Designing an antibody Fv against a Variovorax antitoxin domain

The target is the antitoxin Xre/MbcA/ParS-like toxin-binding domain-containing protein from Variovorax sp. Sphag1AA.

Target sequence: MSSYLPPSHQILNAARDASGGDIARAMRWYRTEPIVALEFKTAERLVAEGRAGDVLRAMSFLEVGLGR

Starting Fv, numbered sequentially along each chain: VH: QVQLQESGPGLVKPSETLSLTCSISGVSVSSLLSSWIRQSPGKGLEWIGYIYNTEIINYNPSLKSRLTISVDTSKNQFSLKITSVTAADTAVYYCASKLVAIGSPDEYWGQGTPVTVSS VL: EIVLTQSPATLSVSPGGRASLSCRASQSIGDVLSWYQQKPGQAPRLVIYGASFRATDISPRFSGSRSGTDFNLTISRMQSGDFAVYFCQQTYNPHLTFGQGTKLEIK

Computed backbone of the complex, before any changes:
Amino acid sequence: MSSYLPPSHQILNAARDASGGDIARAMRWYRTEPIVALEFKTAERLVAEGRAGDVLRAMSFLEVGLGR
Amino acid sequence: QVQLQESGPGLVKPSETLSLTCSISGVSVSSLLSSWIRQSPGKGLEWIGYIYNTEIINYNPSLKSRLTISVDTSKNQFSLKITSVTAADTAVYYCASKLVAIGSPDEYWGQGTPVTVSS
Amino acid sequence: EIVLTQSPATLSVSPGGRASLSCRASQSIGDVLSWYQQKPGQAPRLVIYGASFRATDISPRFSGSRSGTDFNLTISRMQSGDFAVYFCQQTYNPHLTFGQGTKLEIK
């Protein structure tokens, strides 16, 4: 884990890995998908609020699509 | 293939409790954000409430005092109860679920079940 | 409560034509807006999410856009299956709301 990546890059890298390497899909999720457990806020909003840690913790419980 | 199906009585008397169940196949209810939505000619689509990961429940504030949403993981079902119903609760009721996964836009809807509140 | 106001209430378009539907949010919601299509006797179907992204298997004839709190759904080269009622929905906060709908009918 890169210790000096900006929080947004850490989250997008994790989302890309969870999306099978699809960065466009990860970016759409980051900007537009509400995170239910975090007050329906998008990852982008939560990062802007200084809550990137909450996003990373929530991502550890998210499932990759039905094909997995 | 994921499928949702509403079930319950189509006719409910005023002041009684409306009770509906949504049966889910093809995916675990624990993997879903699951919602109840209703539609009436006068009000269009109205979100009722949702449950996420069997624990997080949120209700439409205008209906909150009369609502219960619950899940039964052993039957792979989630349910809606509305107490003290009136004619204003007459609607088609839909269950709908969204997969809680990064980058998945997939939504699944039941066919809808009409419920009439009539004396 | 975030109110979504759709206009027009009814829009008449000839087959092959172009439709433009509007949804205005009562406050800023970023891009967190979806468009649903509903045909008679059917459940709503997601067509656009995140203001501008097409859902699975949705024709490129559908496009969405945002300017501030104003959102538009555009359908080009209208086909028979496109005549339906369209709803916008926001999921910006936990109190989810829908617009009242626009009926898109044959002129």

All structures and binding changes here are computed predictions, not laboratory measurements.

The first candidate is heavy-chain I102F. In CDR-H3, Ile102 rests against the target's Ala15, Ala18, Trp29, Met59 and Leu62. Predicted binding holds steady. Phenylalanine keeps most of this hydrophobic patch, giving up Ala15 and adding a backbone hydrogen bond to target Arg25. The ring seems tolerated without benefit, and the starting design remains the template.

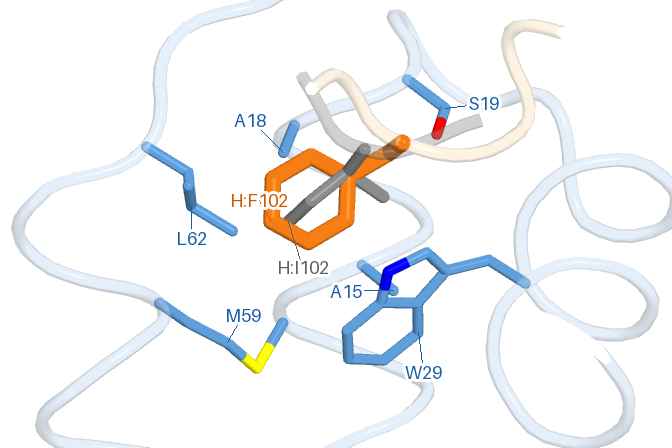
Heavy-chain I102F, with the old side chain gray, the new one orange and target residues blue, including Ala18, Trp29, Met59 and Leu62. In every panel, a dashed line is a polar contact in that particular model; the discussion ignores those that don't recur across predictions.

Next is heavy-chain S31R in CDR-H1, where serine has no consistent target contact. The binder with S31R is predicted to outbind the template. Arginine only grazes target Leu66, while heavy-chain Ile56 gains contact with target Val36. These small changes do not clearly explain the gain. S31R joins the template.

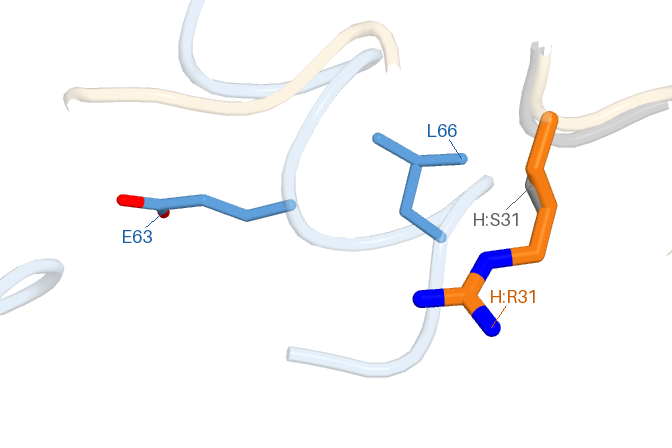
Heavy-chain S31R near target Glu63 and Leu66.

Heavy-chain V100D comes with light-chain G50S. Val100 lies against target Leu62, and Gly50, in CDR-L2, skims target Thr32. All told, this variant is predicted to bind more weakly. Ser50 hydrogen-bonds to target Arg28 and Thr32, but Asp100 largely lets go of Leu62, and light-chain Tyr92 loses a hydrogen bond to target Arg45. A charge beside leucine is a plausible cost, although either mutation could be responsible.

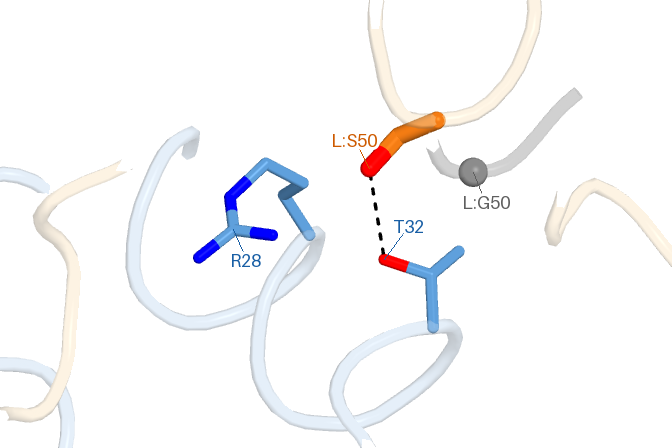
Light-chain G50S with target Arg28 and Thr32.

The next candidate pairs heavy-chain G103L with light-chain L96D. The Gly103 backbone hydrogen-bonds to target Arg25, and Leu96, in CDR-L3, contacts target Phe40. Predicted binding worsens. Leu103 reaches target Ala18, Ser19, Arg25 and Trp29, but Ile102 loses target Ala15 and Ala18, and the salt bridge from heavy-chain Lys98 to target Glu33 disappears. Asp96 leaves Phe40. Crowding in CDR-H3 and lost hydrophobic contact may each contribute.

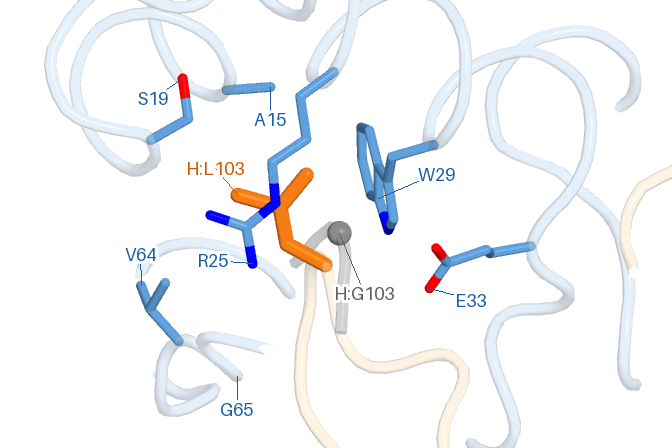
Heavy-chain G103L among target Ser19, Arg25, Trp29 and Glu33.

Heavy-chain I102F returns, now with light-chain Y92M. Ile102 occupies its hydrophobic patch, while Tyr92 lies along target Arg45 and hydrogen-bonds to it through side chain and backbone. This binder is predicted to fall far short of the template. Met92 keeps the packing and backbone bond, but Phe102 now misses target Met59 and Leu62. Since I102F alone was neutral on the earlier template, suspicion falls on losing tyrosine or on the combination.

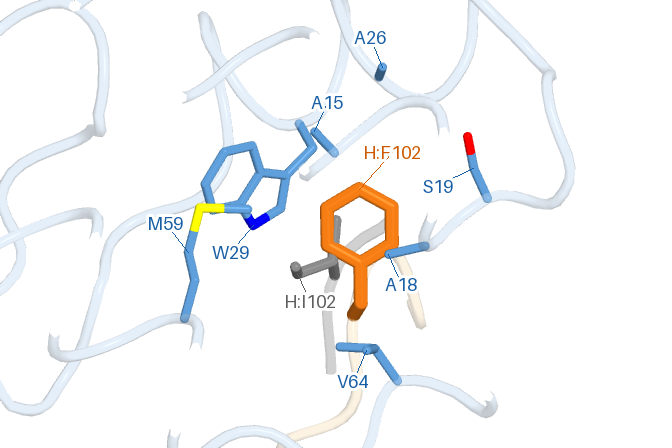
Heavy-chain I102F near target Ala15, Ala18, Ser19 and Trp29.

Now take heavy-chain A101M with light-chain T91V. Ala101 lightly brushes target Glu33, Leu62 and Leu66, and Thr91 contacts target Phe40. Overall, the variant is expected to bind more weakly. Met101 settles against Leu66, while Val91 exchanges Phe40 for target Pro34. Leaving Phe40 may cost more than the new contacts return, but the mutations are not tested separately.

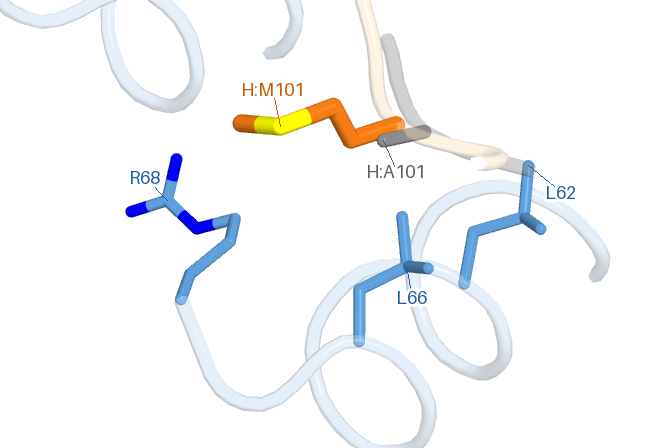
Heavy-chain A101M with target Leu62, Leu66 and Arg68.

Heavy-chain G103D and light-chain Y92R replace the glycine bonded to target Arg25 and the tyrosine bonded to target Arg45. The computed verdict is poorer binding. Asp103 forms salt bridges with target Arg25 and Arg28 but also approaches the negative Glu33. Arg92 loses the hydrogen bonds and puts a positive charge beside Arg45. Repulsion at either site could outweigh the salt bridges.

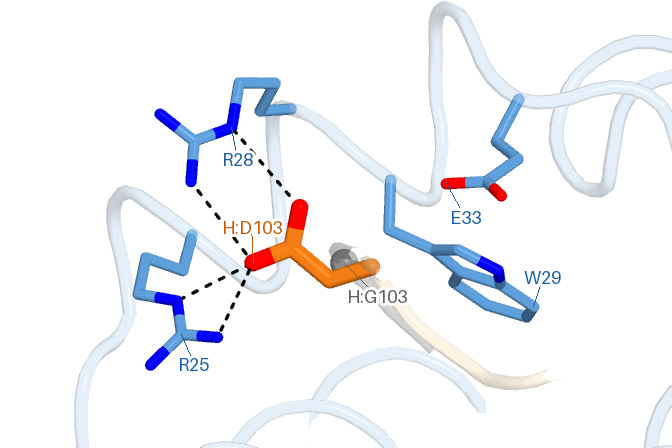
Heavy-chain G103D with target Arg25, Arg28, Trp29 and Glu33.

Heavy-chain R31L is combined with light-chain N93D. Arg31 grazes target Leu66, and Asn93 grazes target Glu39 and Phe40. The binder with this pair is predicted to underperform the template. Leu31 has no lasting contact, and light-chain Asp93 and Pro94 both lose touch with Glu39. Undoing the helpful arginine probably matters, and Asp93 may also repel Glu39.

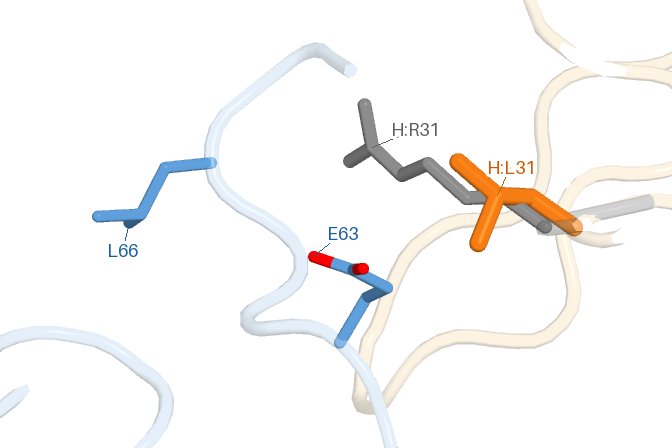
Heavy-chain R31L near target Glu63 and Leu66.

Light-chain G30N changes a CDR-L1 glycine with no regular target contact. All told, the variant is predicted to bind no differently. Asparagine finds no partner either, which suggests that this position lies outside the interface. The template is unchanged.

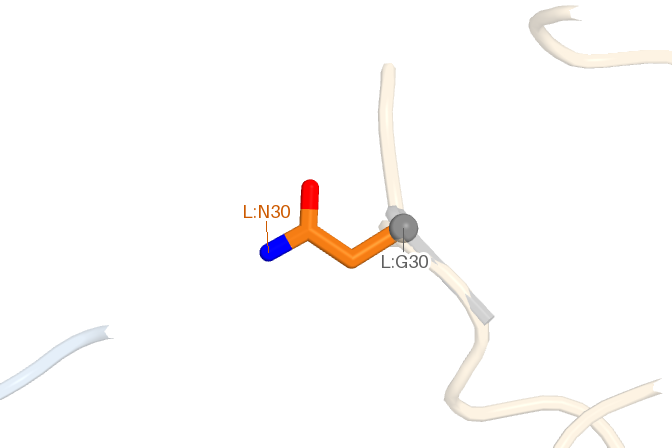
Light-chain G30N, with no target residue close enough to be drawn.

Light-chain V32S replaces a CDR-L1 valine that touches target Pro34. Predicted binding stays about level. Serine loses that contact, and light-chain Tyr92 loses its side-chain hydrogen bond to target Arg45, while heavy-chain Ser104 gains a backbone bond to target Glu33. The lost contacts appear modest in value or are offset. Valine stays in the template.

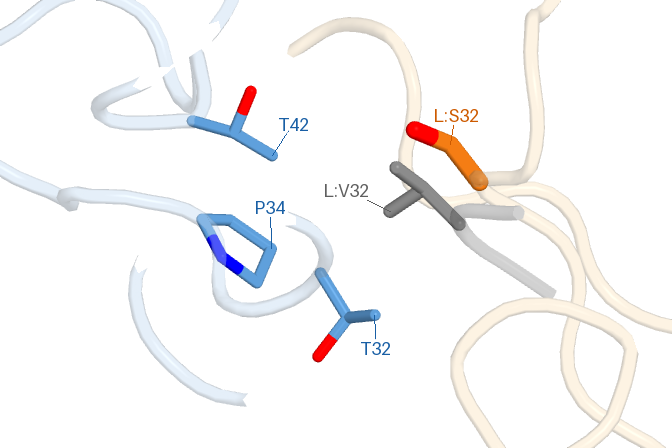
Light-chain V32S with target Thr32, Pro34 and Thr42.

The following candidate has heavy-chain S104D and light-chain T91M. Ser104 only skims target Arg25 and Glu33, and Thr91 sits against target Phe40. This binder is expected to outbind the template. Asp104 forms salt bridges with target Arg25 and Arg28, and Met91 keeps Phe40. The Gly103 backbone bond to Arg25 and the Tyr92 side-chain bond to Arg45 are lost. Charge pairing is a likely benefit, though this pair alone cannot divide the credit. Both mutations enter the template.

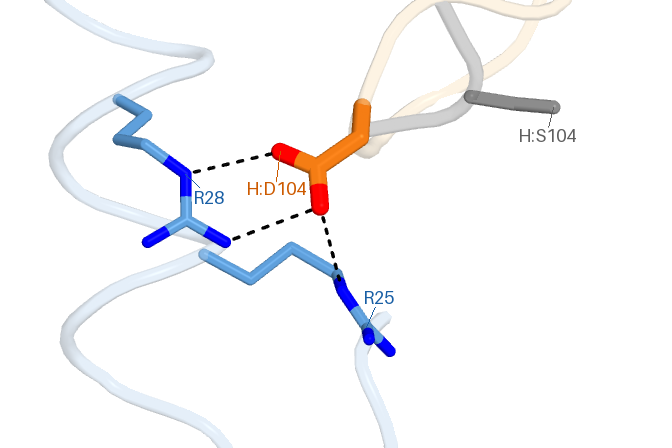
Heavy-chain S104D with target Arg25 and Arg28.

Heavy-chain I102Y accompanies light-chain V32Q. Ile102 fills the patch around target Trp29, and Val32 touches target Pro34. Taken together, the variant is predicted to bind far more weakly. Tyr102 keeps the patch, and Gln32 hydrogen-bonds to target Arg45 and the Phe40 backbone. However, heavy-chain Leu33, Ile56 and Asp104 lose packing against target Phe40, Val36 and Arg25, respectively. The larger residues may shift the fit, or the tyrosine hydroxyl may be awkward in nonpolar surroundings.

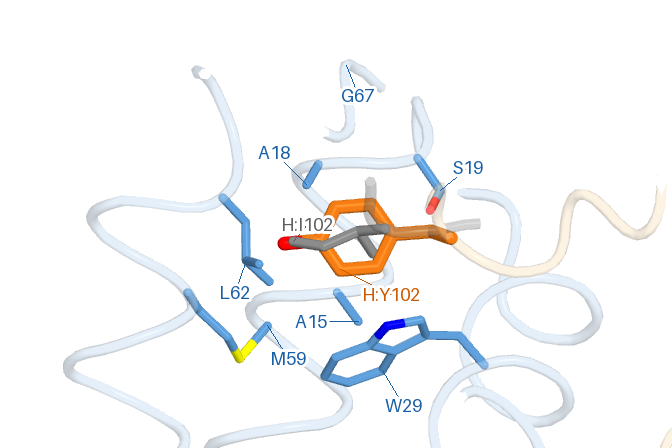
Heavy-chain I102Y among target Ala15, Ala18, Trp29, Met59 and Leu62.

Light-chain G50D alters the glycine that skims target Thr32. Predicted binding worsens sharply. The variant cannot be placed on the target with confidence, so its contacts offer no explanation. Since the serine candidate also lost ground, this position may have little room for a side chain, and target Glu33 could further repel an aspartate.

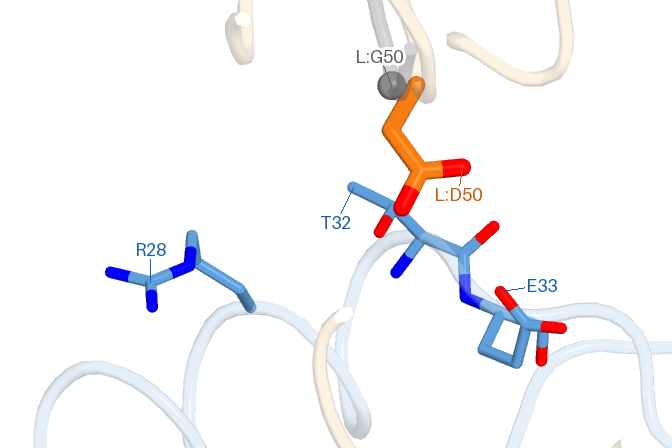
Light-chain G50D laid onto the template's pose, near target Arg28, Thr32 and Glu33.

Heavy-chain G103D is now paired with light-chain Y92E. In this template, Gly103 brushes target Arg25 and Trp29, and Tyr92 retains its packing and backbone bond to target Arg45. The binder is predicted to trail the template by a wide margin. Asp103 forms salt bridges with target Arg25 and Arg28, and Glu92 with Arg45, yet Ile102 loses target Ala15 and Met59, and Asp104 no longer lies against Arg25. The added charge pairs seem not to repay the disturbed packing.

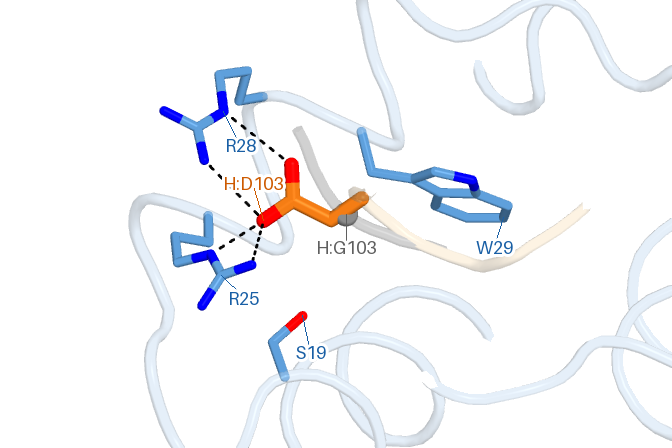
Heavy-chain G103D with target Ser19, Arg25, Arg28 and Trp29.

Heavy-chain D104K reverses the charge of the residue paired with target Arg25 and Arg28. All told, the variant is expected to bind much more weakly. Lysine makes only glancing contact with target Arg25 and Glu33, and the salt bridges vanish. The hydrogen bonds of Gly103 and Tyr92 return without rescuing it. A positive side chain probably fits poorly beside these arginines.

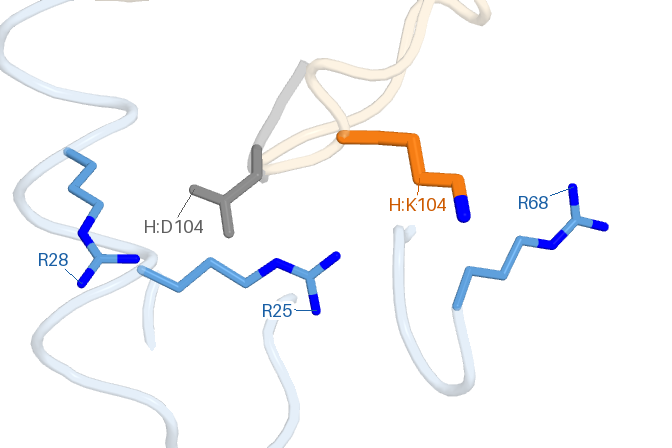
Heavy-chain D104K with target Arg25, Arg28 and Arg68.

Heavy-chain D104Q replaces the same salt-bridging aspartate with a neutral amide. The predicted verdict is weaker binding, though less severely than with lysine. Glutamine merely brushes target Glu33. The order of aspartate, then glutamine, then lysine suggests that negative charge itself is valuable here. Asp104 stays.

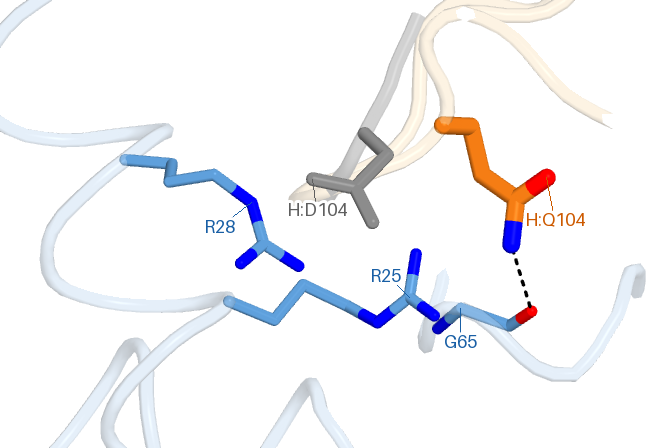
Heavy-chain D104Q near target Arg25 and Arg28.

The best design carries heavy-chain S31R/S104D and light-chain T91M. It is predicted to bind far better than the starting Fv, with moderate confidence in the modelled interface.

Final sequence: VH: QVQLQESGPGLVKPSETLSLTCSISGVSVSRLLSSWIRQSPGKGLEWIGYIYNTEIINYNPSLKSRLTISVDTSKNQFSLKITSVTAADTAVYYCASKLVAIGDPDEYWGQGTPVTVSS VL: EIVLTQSPATLSVSPGGRASLSCRASQSIGDVLSWYQQKPGQAPRLVIYGASFRATDISPRFSGSRSGTDFNLTISRMQSGDFAVYFCQQMYNPHLTFGQGTKLEIK

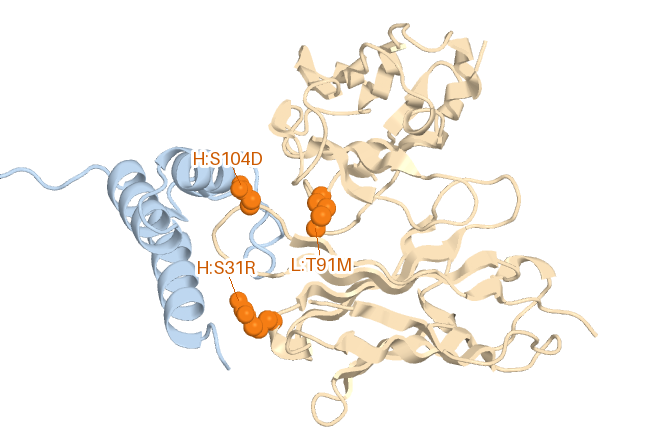
The whole final complex, with the target pale blue, the binder pale orange and the side chains that differ from the start as orange spheres.

The predictions favor an aspartate at heavy-chain 104, facing target Arg25 and Arg28, and a nonpolar residue at heavy-chain 102 for the patch around target Trp29, where isoleucine suffices. They also favor arginine at heavy-chain 31, for unclear reasons. The best design covers target Val36 and Phe40 with hydrophobic and aromatic side chains: heavy-chain Leu33, Tyr50, Tyr52 and Ile56, and light-chain Met91, Pro94 and Leu96. It also keeps salt bridges from heavy-chain Lys98 to target Glu33 and from light-chain Asp31 to target Arg31.

The predictions disfavor lysine or glutamine at heavy-chain 104 and aspartate at light-chain 50. On weaker evidence from paired mutations, they favor keeping heavy-chain Gly103 and light-chain Tyr92, and avoiding aspartate in place of heavy-chain Val100 or light-chain Leu96. Light-chain 30 and 32 each tolerate a small polar residue. New salt bridges and hydrogen bonds appear most useful when the surrounding hydrophobic packing survives.